The target is a DUF3515 domain-containing protein from Ornithinimicrobiaceae.

Target sequence: MRPRTGLLAAALGLVSLTACGEGAVRAVPFDASDSAVCLEVAARWPGTIGPYEARVTAVQSEGVAAWGEPPIVARCGKAPPGPTTDPCIDVGGVDWVATVLDDGGTMFTTYGRDPAIEVLVPESYDSHPLLLPPLDDAARVVPQTLGECSSPQG

Starting binder: QTIFEIYQEIKKKNPDNEEKVAKEFAKKLEKKGLSKKVIKKYLKFLEKMPPSYAEGDDITFKFNPQ

Predicted structure:
Amino acid sequence: MRPRTGLLAAALGLVSLTACGEGAVRAVPFDASDSAVCLEVAARWPGTIGPYEARVTAVQSEGVAAWGEPPIVARCGKAPPGPTTDPCIDVGGVDWVATVLDDGGTMFTTYGRDPAIEVLVPESYDSHPLLLPPLDDAARVVPQTLGECSSPQG
Amino acid sequence: QTIFEIYQEIKKKNPDNEEKVAKEFAKKLEKKGLSKKVIKKYLKFLEKMPPSYAEGDDITFKFNPQ
Repeated sequence: MRPRTGLLAAALGLVSLTACGEGAVRAVPFDASDSAVCLEVAARWPGTIGPYEARVTAVQSEGVAAWGEPPIVARCGKAPPGPTTDPCIDVGGVDWVATVLDDGGTMFTTYGRDPAIEVLVPESYDSHPLLLPPLDDAARVVPQTLGECSSPQG
Repeated sequence: QTIFEIYQEIKKKNPDNEEKVAKEFAKKLEKKGLSKKVIKKYLKFLEKMPPSYAEGDDITFKFNPQ
């Protein structure tokens, strides 16, 4: 009877150590992340993006939020993008500039709004733009006063 | 005809041949005067799009450089 009790105690210890490996999402906030407007944006971060749950972030900043694994990361406080050849998409009335990164992830940055919101979508997700609609209310906090994405005909 | 409409038209004709879609898309946009660098950016992003527009009622795509 004594040999079986020792094996159970060792197994419980190993499980406890591995649980500490699921850390907070590491994201560096923009300088304006805790600005008054980004606090208003942060009040409207969605609780989930589709099936993906909100994550704790390593830096305590209102303008930073994350969801899922690997993390989708939203950051408020980015300088508004200027003229660009990157694609622009309209999502629920919000314009986003889309930049595919070297690792296959996509960076979305709101266009025409100061400050901008940046959303980083890891490569492993399907249909990256479909992750944006839950962020519409947060993005609309910042009025679009600097112009809209162009819509040339051809 | 917008850049996205050009892509969707080509995709509809070649639903299972992404290589041919990319080649035909690039050919059409080069004729319109777009650089290969800009065309490559659009092709990379089009790979991240949903398989069908109809699936995203809240998404309208404006594929235009600023």

Every structure and binding outcome described here is a computational prediction, with nothing measured in the lab.

## Step 1: Helix, loop and strand

What happens when the binder has asparagine in place of Lys48, threonine in place of Asp58 and histidine in place of Thr60?

Prediction: The variant scores far below the starting design, which remains the current lead. Originally, Lys48 in helix 3 hydrogen-bonds to target Gly104 and His128, while loop residue Asp58 and strand residue Thr60 make backbone bonds to target Gly92 and Asp90. The variant cannot be placed reliably, so the cause is unclear.

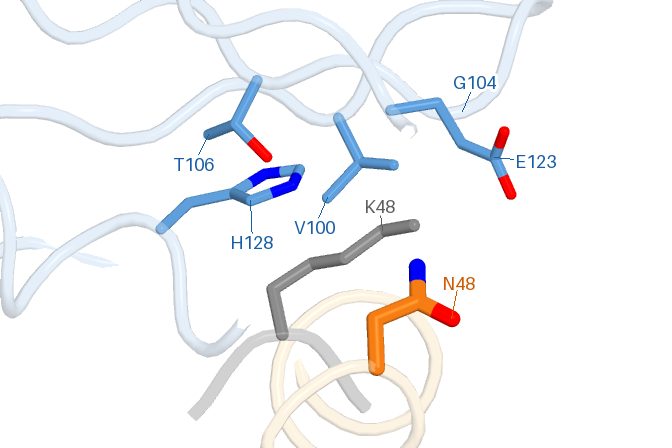
Asparagine (orange) in place of binder Lys48 (gray), with target Val100, Gly104 and His128 in blue. Only one of the repeated predictions is pictured each time, with dashes for its possible hydrogen bonds; the text follows the consensus of the predictions, so the two can differ.

## Step 2: Less polar side chains

How does the binder fare with phenylalanine in place of Tyr42, methionine in place of Lys48 and alanine in place of Asn64?

Prediction: Modelled affinity is essentially unchanged, and the mutations are not kept. Phe42 rests on target Pro87 as tyrosine does. Met48 gives up lysine's hydrogen bonds but lies against target His128 and Pro129, perhaps an even trade. Loop position 64 only grazes the target either way.

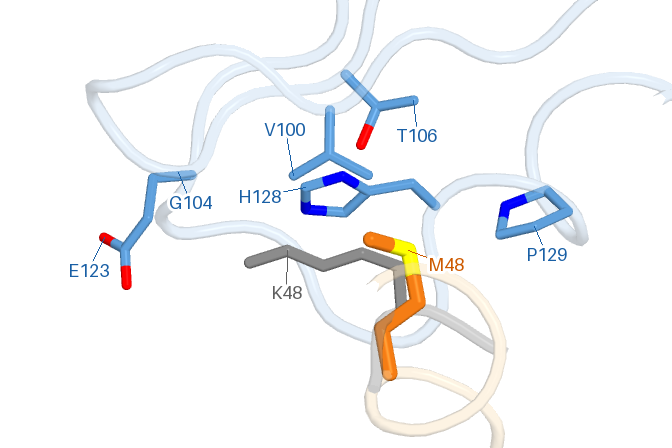
Methionine in place of binder Lys48, with target Gly104, His128 and Pro129.

## Step 3: Two lysines and a glycine

What about serine in place of Lys48, methionine in place of Gly56 and leucine in place of Lys62 on the binder?

Prediction: The modelled interaction gets weaker. In the strand, Leu62 keeps the backbone bond to target Cys88 but has no charge for lysine's salt bridge with target Asp95. Ser48 no longer reaches target Val100 or Gly104, and Met56 only brushes target Leu130. Losing either lysine could be responsible.

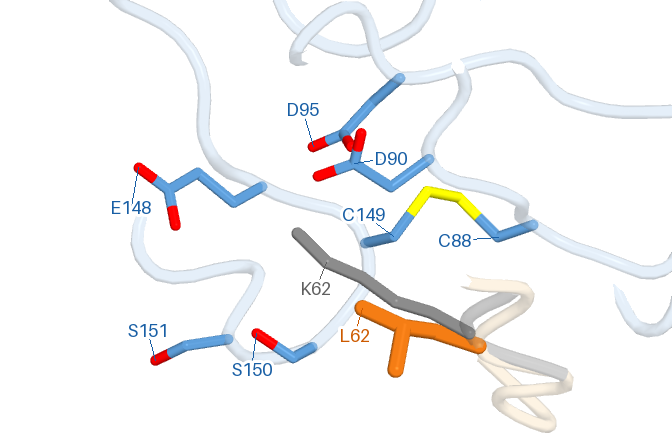
Leucine in place of binder Lys62, with target Cys88, Asp90 and Asp95.

## Step 4: Shorter side chains

What if the binder carries asparagine in place of Lys41 and valine in place of Ile59?

Prediction: Computed affinity increases, and this variant becomes the current lead. In helix 3, Asn41 exchanges a salt bridge with target Asp86 for a hydrogen bond, and bonds to both the backbone and side chain of target Thr85. A compact amide may suit this polar loop. On the strand, Val59 keeps target Pro129 and trades target Val91 and Leu130 for Ile89. Neither mutation can be credited alone.

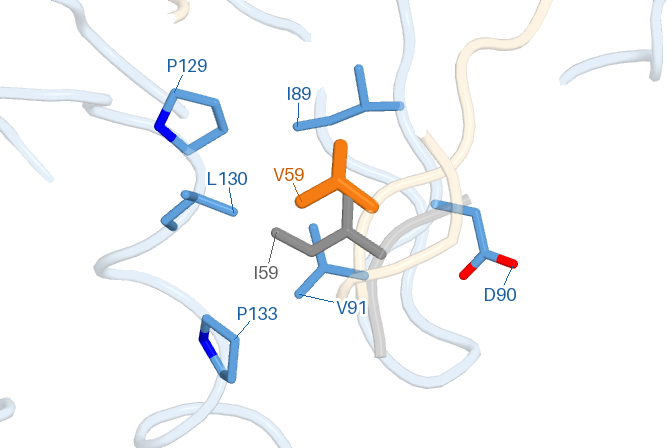
Valine in place of binder Ile59, with target Ile89, Val91 and Pro129.

## Step 5: Strand and tail

What comes of glutamate in place of Thr60 and alanine in place of Asn64 in the binder?

Prediction: The variant scores far below the current lead. Glu60 retains the backbone bond to target Asp90 but brings a negative charge close to that acid. In the tail, Ala64 loses asparagine's hydrogen bond to target Thr84 and meets target Tyr111 instead. Repulsion and a looser tail are both plausible costs.

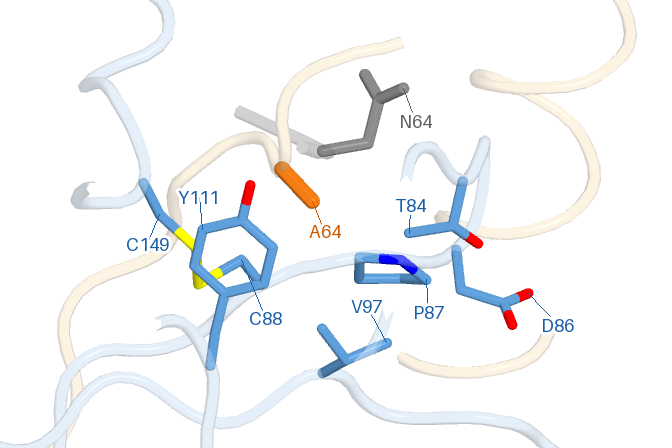
Alanine in place of binder Asn64, with target Thr84 and Tyr111.

## Step 6: Helix 1 and the strand

How does the binder respond to phenylalanine in place of Tyr7 alongside glutamate in place of Thr60?

Prediction: Expected affinity decreases sharply. Neither residue at position 7 holds a target contact, while Glu60 again sits near target Asp90. Suspicion falls on the like charges, though an effect of Phe7 on the binder's fold cannot be excluded.

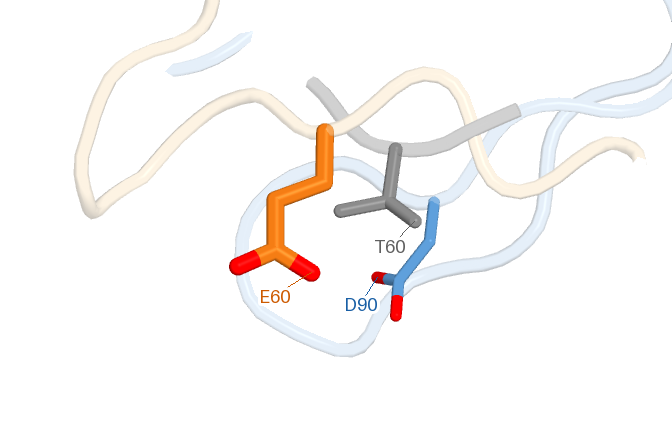
Glutamate in place of binder Thr60, with target Asp90.

## Step 7: Strand neighbours

What follows from alanine in place of Phe61 and methionine in place of Lys62 in the binder's strand?

Prediction: The modelled interaction gets much weaker, with no dependable bound arrangement. The mutations remove the ring that covers target Ile89 and the charge that pairs with target Asp95. Either may help anchor the strand.

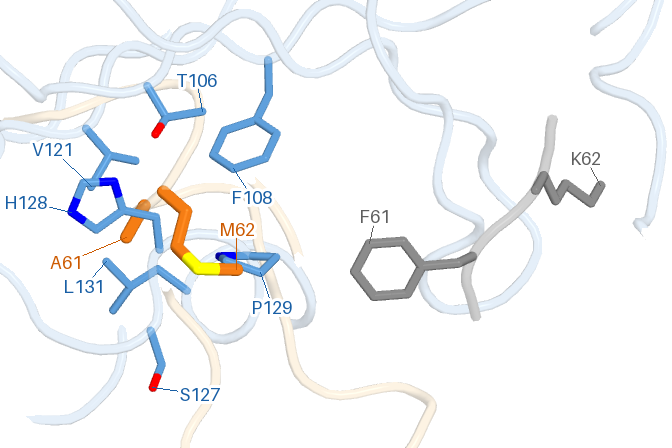
Alanine in place of binder Phe61 and methionine in place of Lys62, overlaid on the earlier pose, with target Phe108 and Pro129.

## Step 8: Along helix 3

What do methionine in place of Tyr42 and isoleucine in place of Lys44 do for the binder?

Prediction: The computed effect is strongly negative. Ile44 touches target Val100 as lysine does, but Met42 hardly reaches target Pro87. Aromatic rings stack well against proline, so the missing ring is a reasonable, if unproven, explanation.

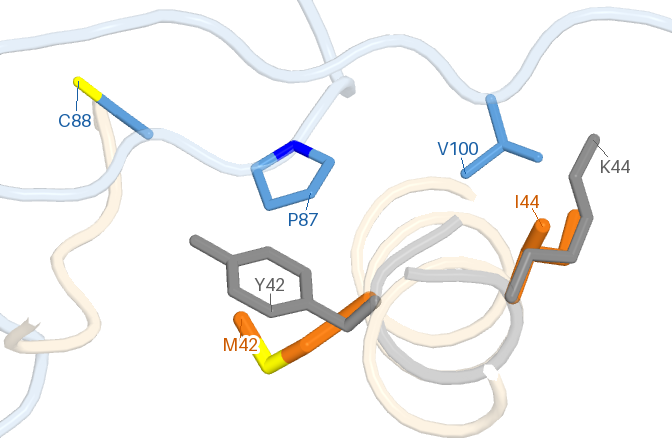
Methionine in place of binder Tyr42 and isoleucine in place of Lys44, with target Pro87 and Val100.

## Step 9: A tyrosine and a threonine

Where do serine in place of Tyr53 and valine in place of Thr60 leave the binder?

Prediction: It scores far below the current lead. Loop residue Tyr53 lies against target Leu130, a hydrophobic contact that little serine loses. Val60 preserves the backbone bond to target Asp90, but binder Pro65 comes away from target Thr84. The cost may be spread across these sites.

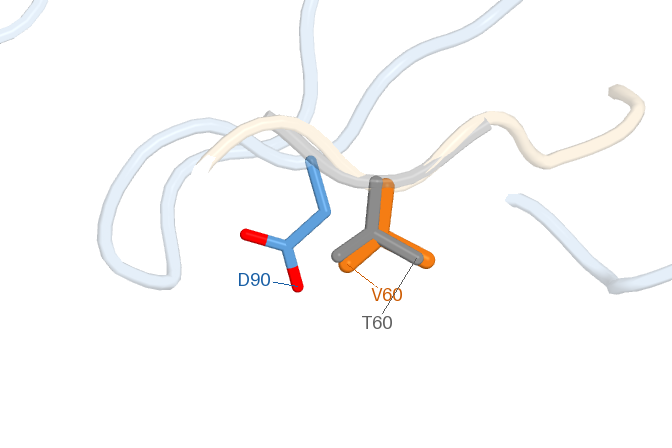
Valine in place of binder Thr60, with target Asp90.

## Step 10: Two arginines

What if the binder takes arginine in place of Thr60 and arginine in place of Pro65?

Prediction: Modelled affinity decreases steeply. Arg60 forms a salt bridge with target Asp90, which looks attractive. Arg65, however, moves to target Ser150 and abandons proline's seat among target Thr84, Val97, Tyr111 and Cys149. That loss may outweigh any benefit from the charge pair.

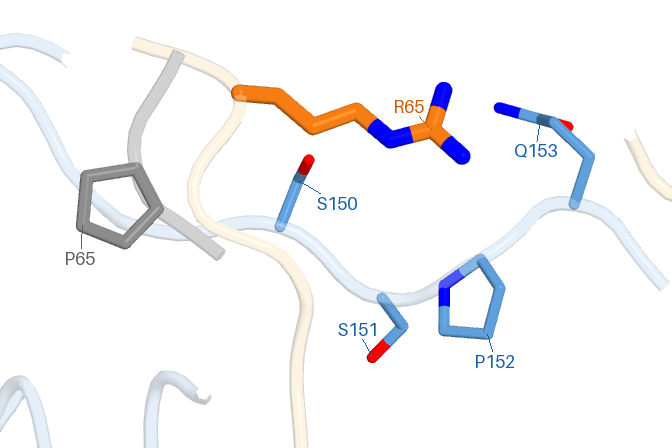
Arginine in place of binder Pro65, with the old binder overlaid on the new pose, beside target Ser150 and Pro152.

## Step 11: Positions 60, 63 and 64

How does the binder do with glutamate in place of Thr60, valine in place of Phe63 and alanine in place of Asn64?

Prediction: The modelled interaction gets stronger, and all three mutations join the current lead. Glu60 remains near target Asp90 but now hydrogen-bonds to target Ser151. Val63 keeps the backbone bond to target Ser150 and the contact with target Pro152, while Ala64 only skims the surface. Binder Tyr42 also gains a hydrogen bond to the backbone of target Cys88.

Only Val63 separates this variant from step 5, so it makes the difference in this combination. Phenylalanine leans on target Ser151 in the previous lead, and removing the ring may open that serine to Glu60.

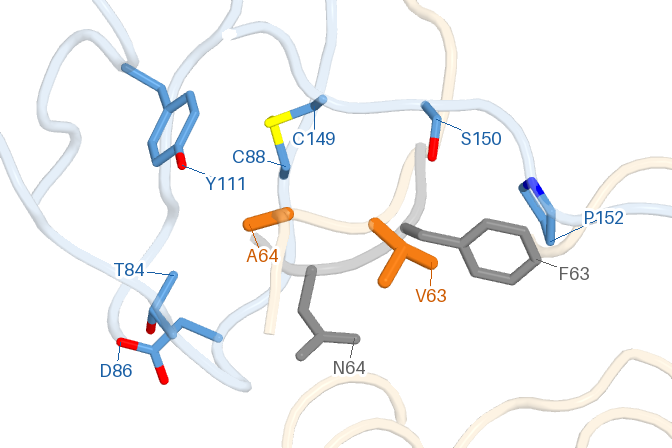
Valine in place of binder Phe63 and alanine in place of Asn64, with target Thr84, Ser150 and Pro152.

## Step 12: One helical turn apart

What is the effect of alanine in place of Val38 and glutamine in place of Tyr42 in the binder's helix 3?

Prediction: The expected effect is negative. Ala38 still meets target Thr85, and Gln42 still meets target Pro87, but tyrosine's hydrogen bond to target Cys88 disappears. That loss, or the smaller surfaces of both side chains, could account for the decline.

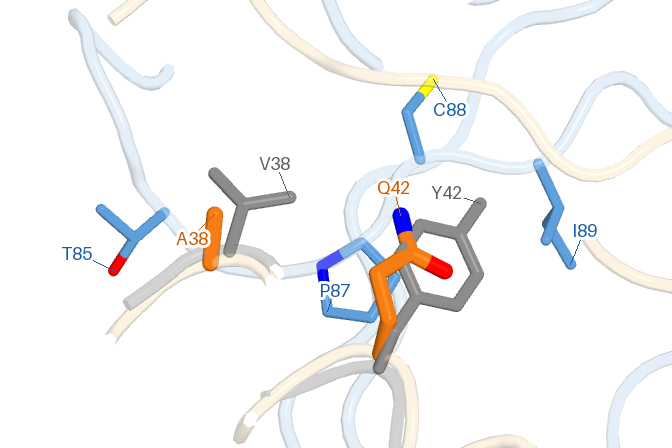
Alanine in place of binder Val38 and glutamine in place of Tyr42, with target Thr85, Pro87 and Cys88.

## Step 13: Helices 1 and 3

What about a binder with threonine in place of Ile6, histidine in place of Tyr42 and proline in place of Lys48?

Prediction: It scores far below the current lead, and its position on the target is uncertain. Ile6 has no lasting target contact, whereas Tyr42 engages target Pro87 and Cys88, and Lys48 engages target Gly104. Proline lacks the backbone hydrogen that helices rely on, so it may distort helix 3.

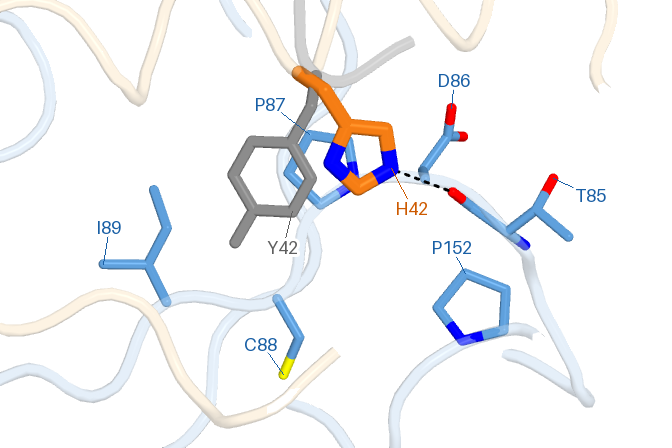
Histidine in place of binder Tyr42, with target Pro87 and Cys88.

## Step 14: Three charged positions

What changes with tyrosine in place of Lys32, glutamate in place of Asp58 and arginine in place of Lys62 on the binder?

Prediction: Computed affinity decreases. Arg62 preserves the salt bridges to target Asp90 and Asp95, and Tyr32 in helix 2 settles against target Gln153. However, Glu58 loses the backbone bond to target Gly92, and binder Glu60 lets go of target Ser151. These losses may loosen the strand.

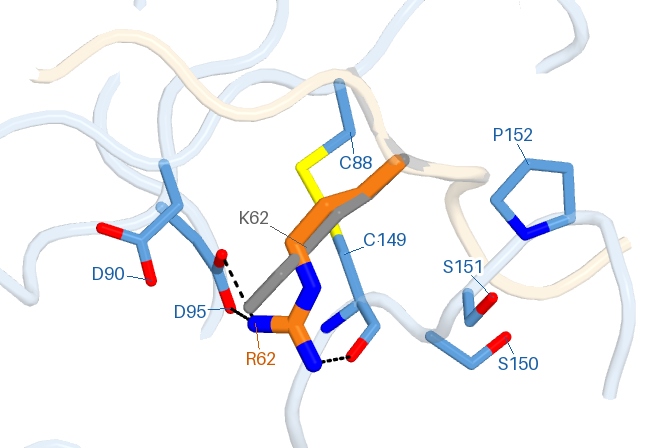
Arginine in place of binder Lys62, with target Asp90, Asp95 and Cys149.

## Step 15: Three rings

How does the binder take histidine in place of Asn41, proline in place of Glu60 and tryptophan in place of Val63?

Prediction: The modelled interaction gets far weaker, and no trustworthy complex emerges. Proline cannot donate a backbone hydrogen bond, which could disrupt pairing with target Asp90. The bulkier His41 and Trp63 might also fit poorly at target Thr85 and Pro152, respectively.

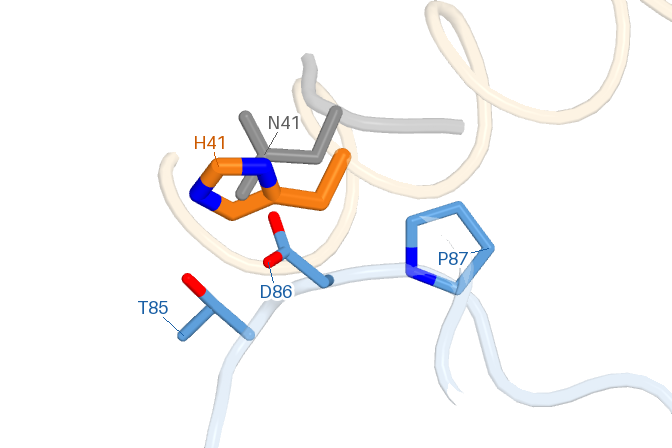
Histidine in place of binder Asn41, overlaid on the earlier pose, with target Thr85 and Asp86.

## Step 16: Helix 2 and the tail

What results from threonine in place of Lys32, histidine in place of Val63 and phenylalanine in place of Ala64 in the binder?

Prediction: The computed effect is large and negative. His63 stays against target Pro152 but loses the backbone bond to target Ser150. Thr32 and Phe64 find no stable partner, and binder Pro65 loses its bond to target Thr84. The larger tail residues may pull the backbone out of alignment.

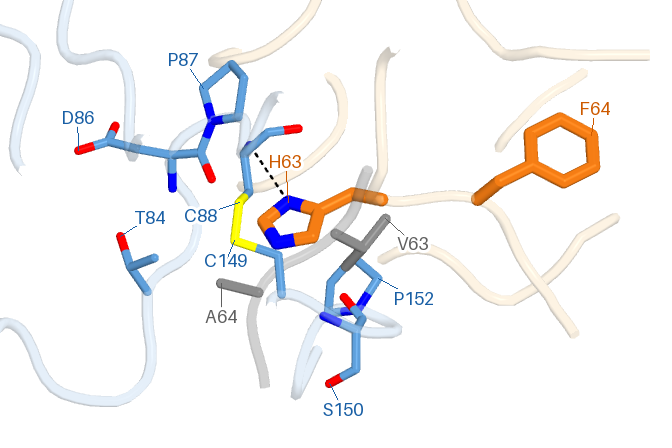
Histidine in place of binder Val63 and phenylalanine in place of Ala64, with target Thr84, Ser150 and Pro152.

## Step 17: Positions 38, 45 and 60

What if the binder has lysine in place of Val38, leucine in place of Phe45 and tyrosine in place of Glu60?

Prediction: Expected affinity decreases greatly, with no reliable placement. In the current lead, Phe45 in helix 3 fills a largely hydrophobic target patch including Pro87, Ile89, Val100, Phe108 and Pro129. Leucine may underfill it, although replacing Val38 beside target Thr85 or Glu60 beside target Ser151 could also matter.

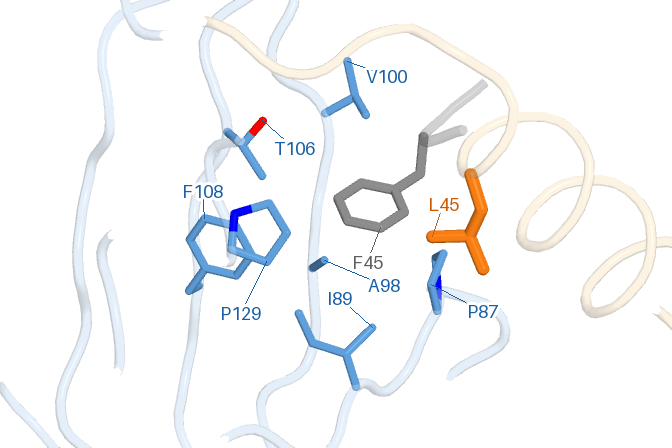
Leucine in place of binder Phe45, overlaid on the earlier pose, with target Ile89, Val100 and Phe108.

## Step 18: Helix 3 and the strand

How do isoleucine in place of Asn41, proline in place of Lys44 and tryptophan in place of Phe61 affect the binder?

Prediction: The variant scores far below the current lead, and its binding geometry is unresolved. Isoleucine's side chain cannot hydrogen-bond to target Thr85 or Asp86, proline may kink the helix beside target Val100, and tryptophan may crowd target Ile89.

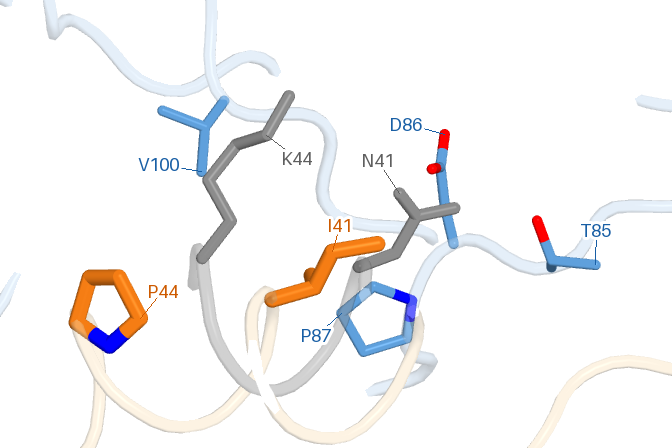
Isoleucine in place of binder Asn41 and proline in place of Lys44, with target Thr85, Asp86 and Val100.

## What this target wants

The best design comes from step 11 and scores far above the start, with a confidently predicted interface. It carries Asn41 and Val59 from step 4, plus Glu60, Val63 and Ala64.

Final binder: QTIFEIYQEIKKKNPDNEEKVAKEFAKKLEKKGLSKKVIKNYLKFLEKMPPSYAEGDDVEFKVAPQ

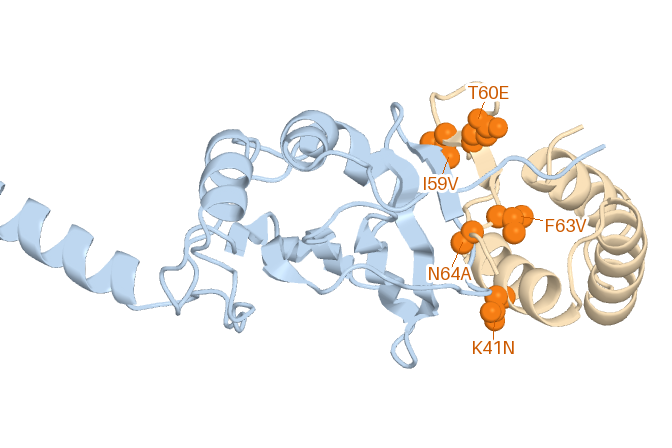
The final complex, with the target pale blue, the binder pale orange and side chains that differ from the start as orange spheres.

The predictions favor a binder that grips with both a helix and a strand. On helix 3, that means a compact hydrogen-bonding residue at 41 for target Thr85 and Asp86, tyrosine or phenylalanine at 42 against target Pro87, and a large hydrophobic ring at 45 in the patch around target Ile89 and Phe108. Position 48 appears to accept a long side chain, either lysine or methionine.

Along the binder's strand and flanking loops, the predictions favor backbone bonds to target Gly92, Asp90, Cys88, Ser150 and Thr84. Phe61 covers target Ile89, a positive charge at 62 pairs with target Asp90 and Asp95, and Tyr53 rests on target Leu130. The preferred tail is compact, with Val63, Ala64 and Pro65, and Glu60 is favored only when Val63 accompanies it.

The modelled results argue against proline in helix 3 or the strand, stripping the rings at binder positions 42, 45, 53 or 61, neutralizing position 62, and adding bulk to the tail. Because every step combines mutations, these preferences are inferences, and each may depend on its neighbours.